The target is a plasmid stabilization protein from unclassified Chloroflexota, or possibly one domain of it.

Target sequence: MARAIRYHEQFRQDLDERVRWLARDRSPEQSESLQRELRAFIKRVTAFPGLGEEVEKIDTISYRVRLLGEPLPYLVWYSYDEADADGAVSLLMLLHEAQDRARFDPHRFDDE

Starting nanobody, numbered sequentially along the chain: EVQLVESGGGLVQAGGSLRLSCVASGITSRLRLMAWYRQPPGNERDWVATILGDQESVADSVKGRFTVSRDNAKNTLYLQMNSLEPEDTATYYCWDWKHRIWGQGTLVTVSS

Here is the predicted structure of the unmutated complex.
Amino acid sequence: MARAIRYHEQFRQDLDERVRWLARDRSPEQSESLQRELRAFIKRVTAFPGLGEEVEKIDTISYRVRLLGEPLPYLVWYSYDEADADGAVSLLMLLHEAQDRARFDPHRFDDE
Amino acid sequence: EVQLVESGGGLVQAGGSLRLSCVASGITSRLRLMAWYRQPPGNERDWVATILGDQESVADSVKGRFTVSRDNAKNTLYLQMNSLEPEDTATYYCWDWKHRIWGQGTLVTVSS
């Protein structure tokens, strides 16, 4: 049974910016590859939300990170409620490996 | 408390090799969420390599020349650097994602 997906606004902004940058400054093929790998990740993580590595847990909410498939150096930050088997998987941020990962703060996503 | 200590830096001629070590102490015994960064003189820190669970990646600029690995028994993360170039000159840092800490760095100088 697959969980629903929820897109945080920050993730939508991250994805839009990266898709446009790749298409403009690299190639349409790299932009399409990112989007394809993201769809594959979403399919897997909604079926198996423990797929990524847990960075932090606040109460019952697990905050995790996963590298997207090769050759892409992108990280997806996401969360889900371990105590709610029917709860959504929330996509929080999309980061390039070169970006400052210290910017991640789970509390900025506490908006229930 | 988690502490990271890098070692293995030094002066090396172009074309040479070095192996950097990052010894982790404290509760980070599995080395699952770690990365190498480097800071060239007068520049910002740049990402070099990541270990994230069973996934690994390296920056495009060092692909084929640098390899990241770990030895959980020694609680040590490694960066094997081959075919070194003067542009690889930098202070190299390891980073622990879970605890958001840096090591103090180890200087690598590559002479032409």

All structures and outcomes here come from computational prediction, and none is measured.

## Step 1: G53A/S57E

The predicted binding of G53A/S57E is far weaker than that of the starting design. In the binder's CDR2, G53 grazes target E53 and S57 hydrogen bonds to target E97. The variant cannot be placed reliably, but a glutamate facing E97 plausibly trades that bond for repulsion. The start remains the working design.

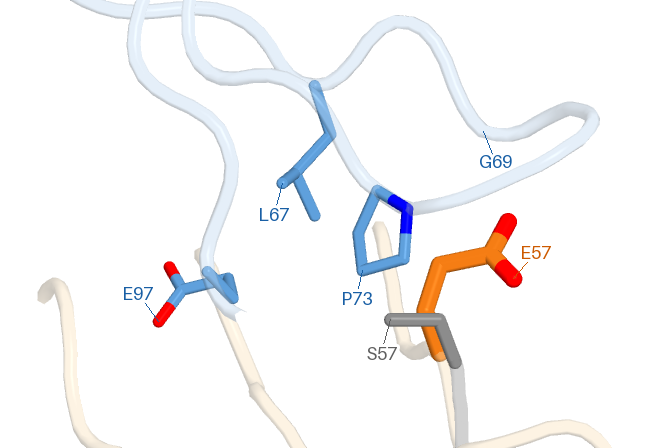
S57E near target L67, P73 and E97, with the old side chain gray, the new one orange and target residues blue. Each close-up shows one of several predicted models, with close polar atoms joined by dashes; the text counts only contacts that most of the models share.

## Step 2: L33V/L52G

With L33V/L52G, the binder's modelled hold is weaker. L33 in CDR1 rests against target E53 and V55, while L52 in CDR2 covers target E53, V65, R66 and L67. The new pose is uncertain, though shrinking both leucines may leave this partly hydrophobic surface poorly covered.

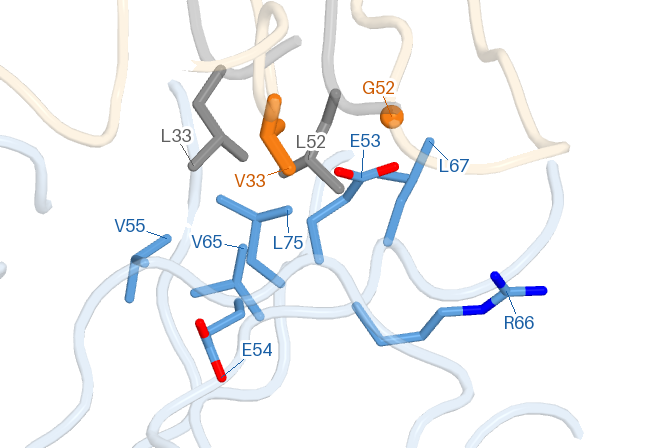
L33V/L52G near target E53, V55, V65 and L67.

## Step 3: L33N/G53Y

Modelling suggests that L33N/G53Y costs much of the binder's affinity. No dependable pose emerges. Asparagine is a polar substitute for the leucine against target V55, and tyrosine may crowd target E53 where glycine takes almost no room.

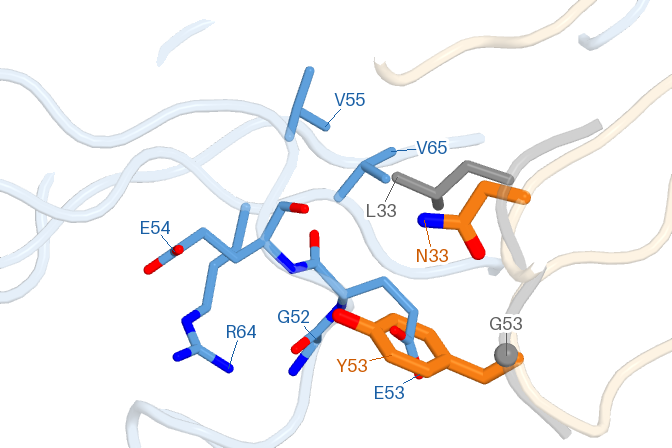
L33N/G53Y laid onto the earlier pose, near target E53, V55 and V65.

## Step 4: L52I/K98R

According to the prediction, L52I/K98R makes the binder better at holding the target. I52 contacts target L67 and L75, giving up leucine's contacts with E53, V65 and R66. In CDR3, K98 only brushes target V55, whereas R98 lies against it and hydrogen bonds to the backbone of target E54 and V55.

Arginine's broad, donor-rich tip suits exposed backbone carbonyls, though either mutation could supply the gain. Binder S57 loses its bond to target E97, but the variant becomes the working design.

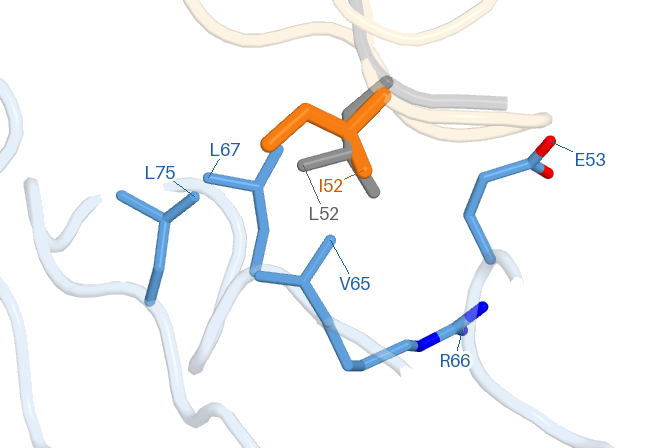
L52I among target E53, V65, R66, L67 and L75.

## Step 5: Q55Y/S57Y

The expected consequence of Q55Y/S57Y is greatly weakened binding. Binder Q55 lies along target R66 and L67 and hydrogen bonds to the L67 backbone, while S57 sits at the edge of L67. The variant's placement is unresolved, but the rings may be too bulky here, and tyrosine lacks glutamine's amide.

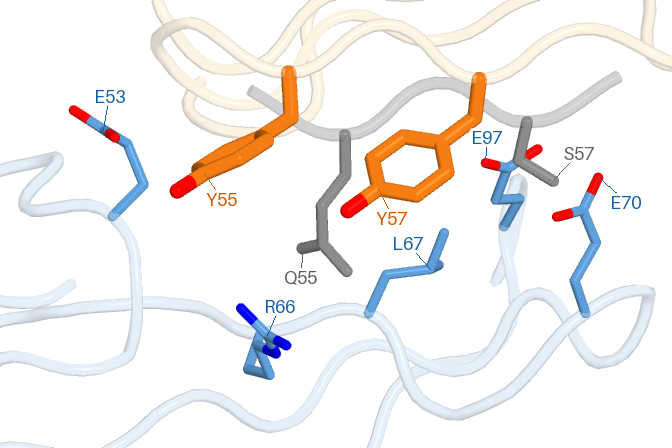
Q55Y/S57Y near target R66, L67, E70 and E97.

## Step 6: R32W/R98N

The R32W/R98N variant is computed to bind far more weakly than the working design. It removes the CDR1 salt bridge from R32 to target E53 and shortens the side chain reaching the target's E54 and V55 backbone. With no trustworthy pose, lost positive charge beside an acidic strand is only a likely explanation.

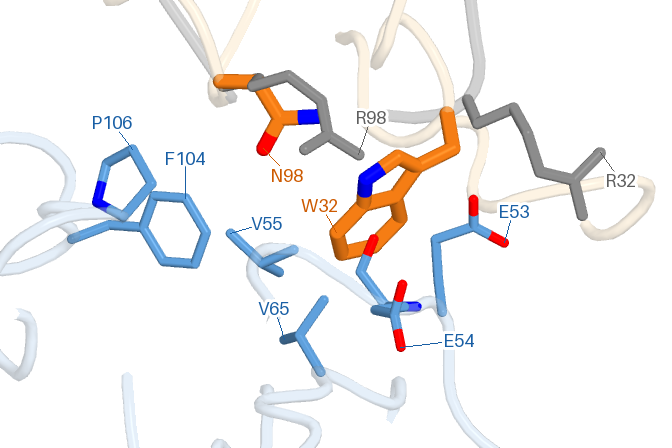
R32W/R98N laid onto the earlier pose, near target E53, E54 and V55.

## Step 7: D54Q/E56R

In the D54Q/E56R variant, the predicted hold is weaker. Neither residue at binder position 54 keeps a steady contact. Binder E56 skims target L67 and E70, and R56 only skims E70, forming no salt bridge. These contacts do not explain the loss.

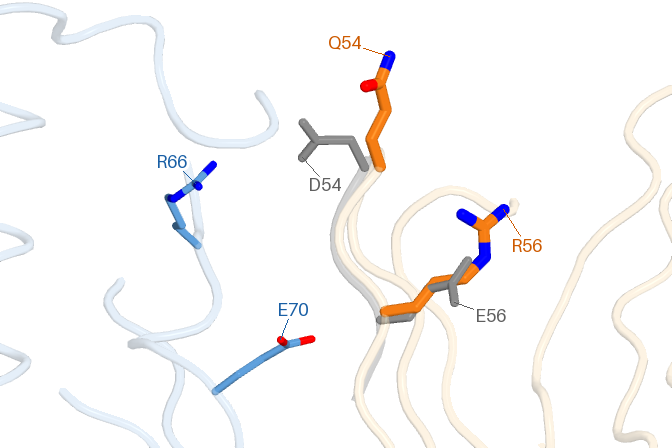
D54Q/E56R near target R66 and E70.

## Step 8: R32D/W95D

Modelling indicates that the binder loses affinity upon R32D/W95D. D32 puts a negative charge beside target E53, where arginine forms a salt bridge. In CDR3, W95 leans on target R101, and D95 keeps that contact while adding a salt bridge. The new bridge apparently cannot offset the repulsion, the missing ring, or both.

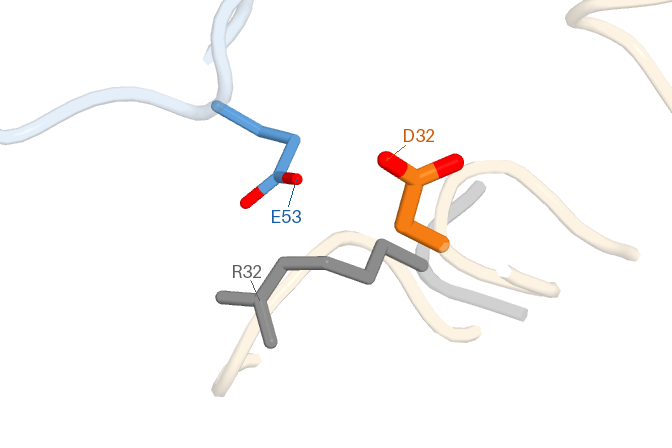
R32D beside target E53.

## Step 9: I52V/V58R

By the prediction, I52V/V58R improves the binder's grip. V52 keeps target L67 and exchanges L75 for V65. V58 in CDR2 has no lasting contact, but R58 makes a salt bridge and a backbone hydrogen bond with target E70. Binder S57 also regains its bond to target E97.

Pairing with this acidic loop residue is an attractive explanation, although valine may contribute too. Both mutations enter the working design.

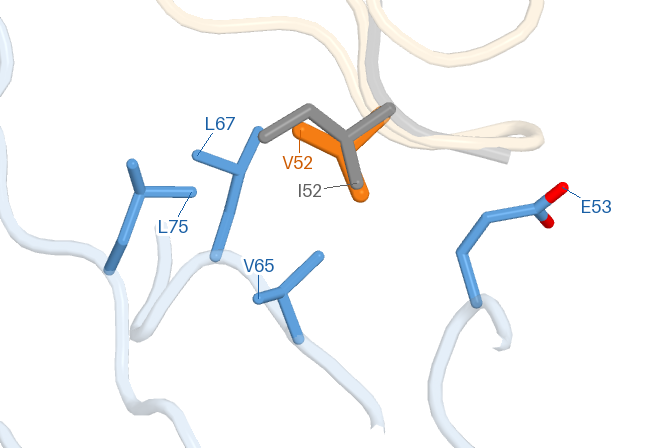
I52V among target E53, V65, L67 and L75.

## Step 10: V52L/R58Y

The computed result of V52L/R58Y is weakened binding. L52 retains valine's contacts with target V65 and L67 and adds E53, while Y58 loses both links to target E70. Since position 52 stays well packed, losing arginine is the likelier cause.

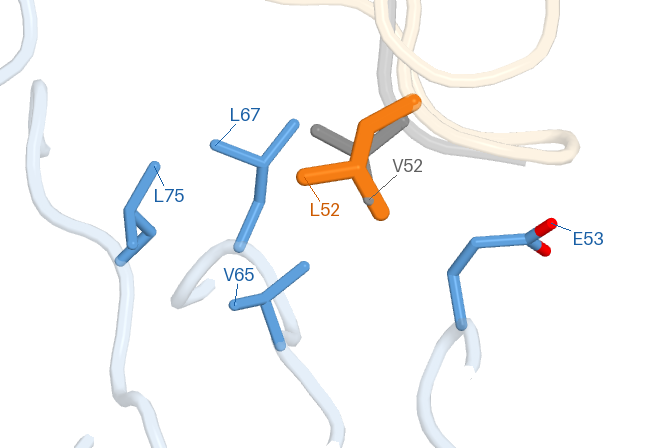
V52L among target E53, V65, L67 and L75.

## Step 11: R58S/R100P

Predicted binding for R58S/R100P falls far below that of the working design. S58 lets go of target E70. R100 in CDR3 hydrogen bonds to the backbone of target A102 and F104 and lies against D105 and P106, whereas proline, with no donor, holds none of them. Binder Y37 and S57 also lose their bonds to target E97, so the damage seems to spread.

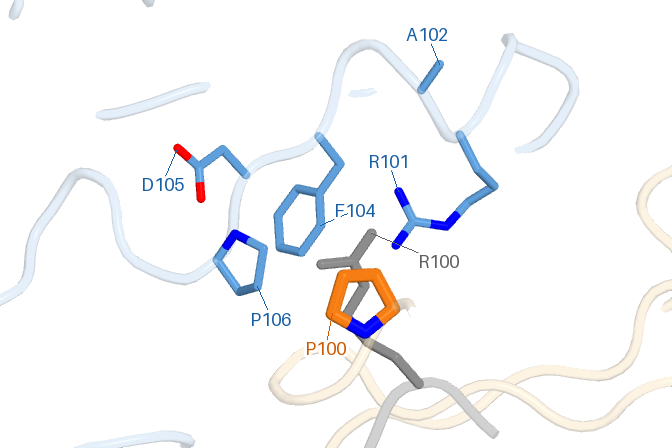
R100P near target A102, F104, D105 and P106.

## Step 12: G53S/R98S

With G53S/R98S, the binder's hold is expected to be weaker. S53 turns glycine's glancing contact with target E53 into a hydrogen bond. S98, however, loses arginine's bonds to the target's E54 and V55 backbone and only grazes V55 and P106. Serine is probably too short for that role.

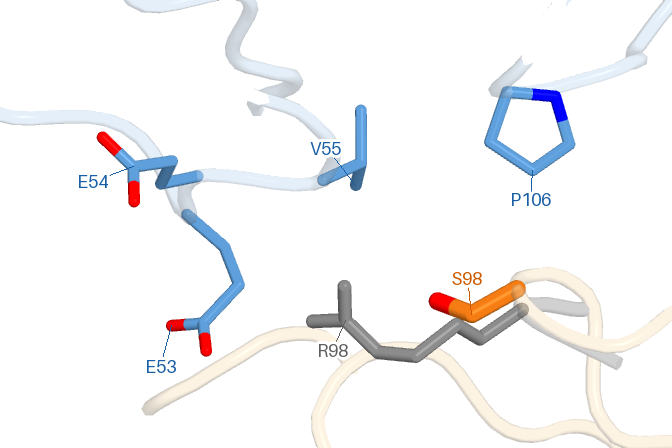
R98S near target E54, V55 and P106.

## Step 13: E56K/W95D

Modelling suggests a loss of affinity upon E56K/W95D. Binder K56 stays peripheral, just brushing target L67. D95 this time fails to keep tryptophan's contact with target R101, the pose shifts, and binder R58 loses its salt bridge to target E70. Opposite charge alone appears to be an unreliable way to hold R101.

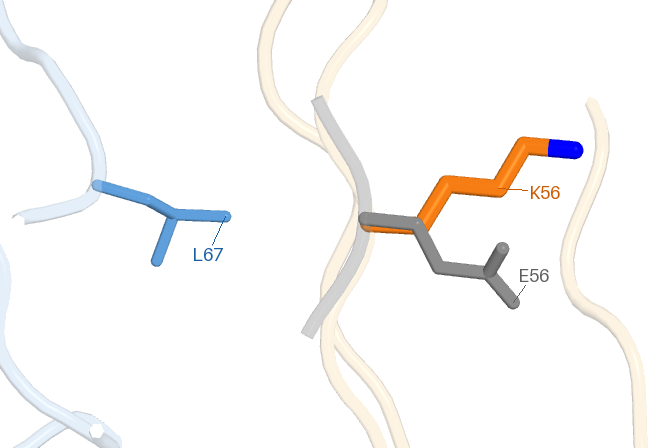
E56K beside target L67.

## Step 14: R58S/W95L

According to the prediction, R58S/W95L makes the binder much worse at holding the target. S58 again releases target E70, and L95 loses tryptophan's contact with target R101. Leucine is hydrophobic but offers no flat aromatic face to an arginine, which may add to the cost.

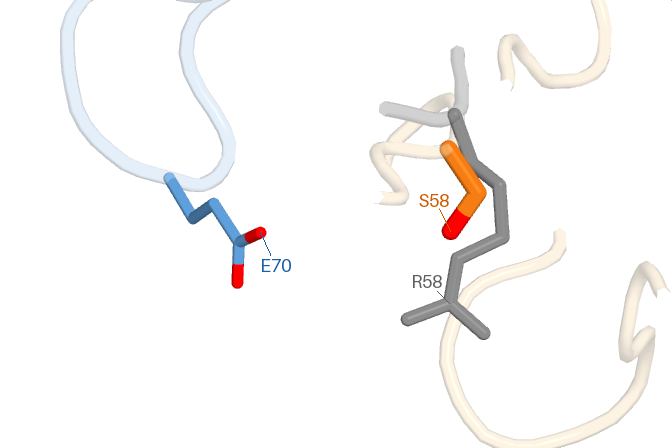
R58S beside target E70.

## Step 15: E56T/W95Y

The predicted consequence of E56T/W95Y is strengthened binding. Binder T56, like the glutamate, only skims target L67 and E70, and Y95 preserves the contact with target R101. Nearby, binder L33 moves from target E53 onto V65 and F104, while V52 picks up E53.

Removing a negative charge near E70 or fitting a smaller ring against R101 could help, but the contacts single out neither. This variant becomes the working design.

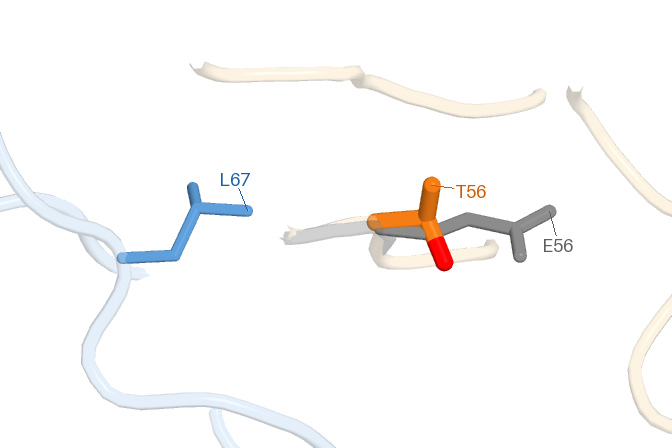
E56T beside target L67.

## Step 16: T50V/R100K

The T50V/R100K variant is modelled to bind far more weakly than the working design. In CDR2, valine lacks the hydroxyl with which T50 bonds to target E97, and it contacts target L67 instead. K100 loses arginine's hold on target A102, F104 and D105, and the pose shifts. Similar size or charge does not guarantee the same hydrogen bonds.

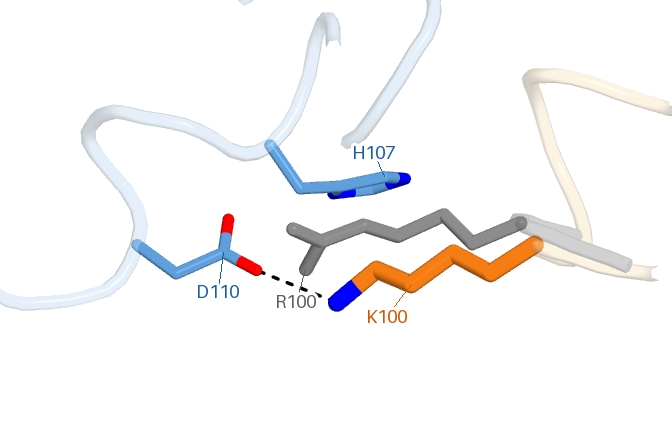
R100K near target H107 and D110, with the old binder laid onto the new pose.

## Step 17: L33V/Y95P

With L33V/Y95P, the computed hold is far weaker. V33 keeps target V65 but trades F104 for E53 and V55. P95 loses target R101 and may distort the base of CDR3. The pose shifts, and framework residues Y37 and W47 come away from target R101 and P73, respectively.

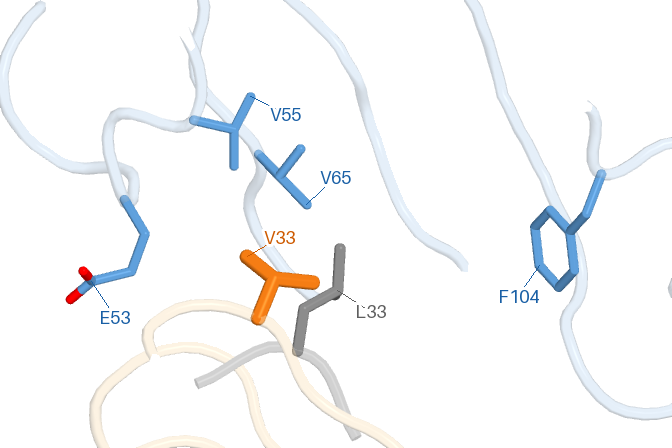
L33V among target E53, V55, V65 and F104.

## Step 18: Y95L/R100K

Modelling points to a large loss of affinity upon Y95L/R100K. L95 scarcely reaches target R101, where tyrosine rests. K100 keeps a bond to the target's F104 backbone but loses A102 and D105. Lysine's single amino group seems unable to span the backbone sites that arginine links, though both mutations may matter.

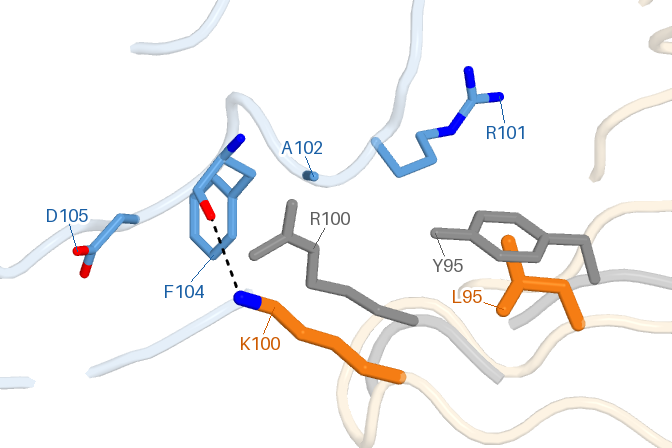
Y95L/R100K near target R101, A102, F104 and D105.

## Step 19: V52I/Y95R

The prediction is that V52I/Y95R leaves the binder much worse at holding the target. I52 keeps valine's contacts and adds target L75. R95 forms a salt bridge with target D100 but abandons R101, and binder L33 slips off target V65 and F104. Since isoleucine is tolerated in step 4, suspicion falls on replacing the ring with a positive charge near R101.

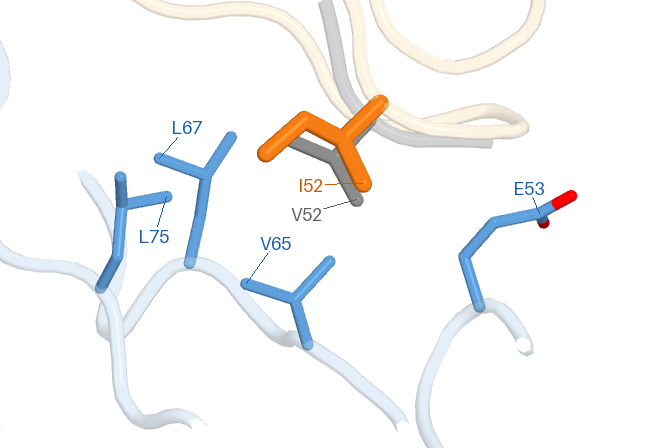
V52I among target E53, V65, L67 and L75.

## What the predictions favor

The best design is the one from step 15, carrying L52V/E56T/V58R/W95Y/K98R relative to the start. Its predicted binding is far stronger than the start's, and its interface is modelled with confidence.

Final sequence: EVQLVESGGGLVQAGGSLRLSCVASGITSRLRLMAWYRQPPGNERDWVATIVGDQTSRADSVKGRFTVSRDNAKNTLYLQMNSLEPEDTATYYCYDWRHRIWGQGTLVTVSS

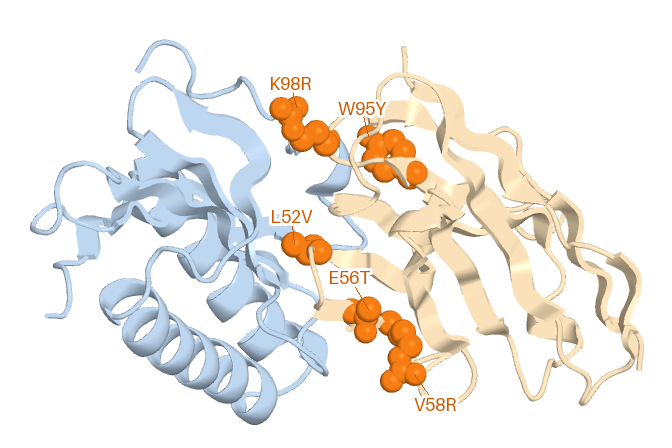
The final complex, with the target pale blue, the binder pale orange and the side chains that differ from the start as orange spheres.

Every step changes a pair of residues, so preferences at single positions are inferences. The predictions favor arginines that reach the target's acids and exposed backbone. Binder R32 pairs with target E53 and R58 with target E70. R98 bonds to the target's V55 backbone and pairs with its E56, while R100 bonds to the backbone of target A102 and F104. Every variant that removes one of these arginines fares worse, even with lysine at 100.

The hydrophobic contacts favor leucine at binder position 33, against target V65 and F104, and a branched aliphatic residue at 52, against target V65 and L67. Target R101 is best met by an aromatic ring at binder position 95, supported by Y37, W97 and W102. W97 also covers target L75 and F104, and framework W47 covers target P73, E97 and A98, though neither tryptophan is varied here.

The favored designs keep the small hydroxyl side chains T50 and S57 for target E97, Q55 for the target's L67 backbone, and glycine at binder position 53. The predictions argue against acids facing target E53 or E97, bulky rings at binder positions 53, 55 and 57, positive charge at 56, and any of the nonaromatic residues tried at 95.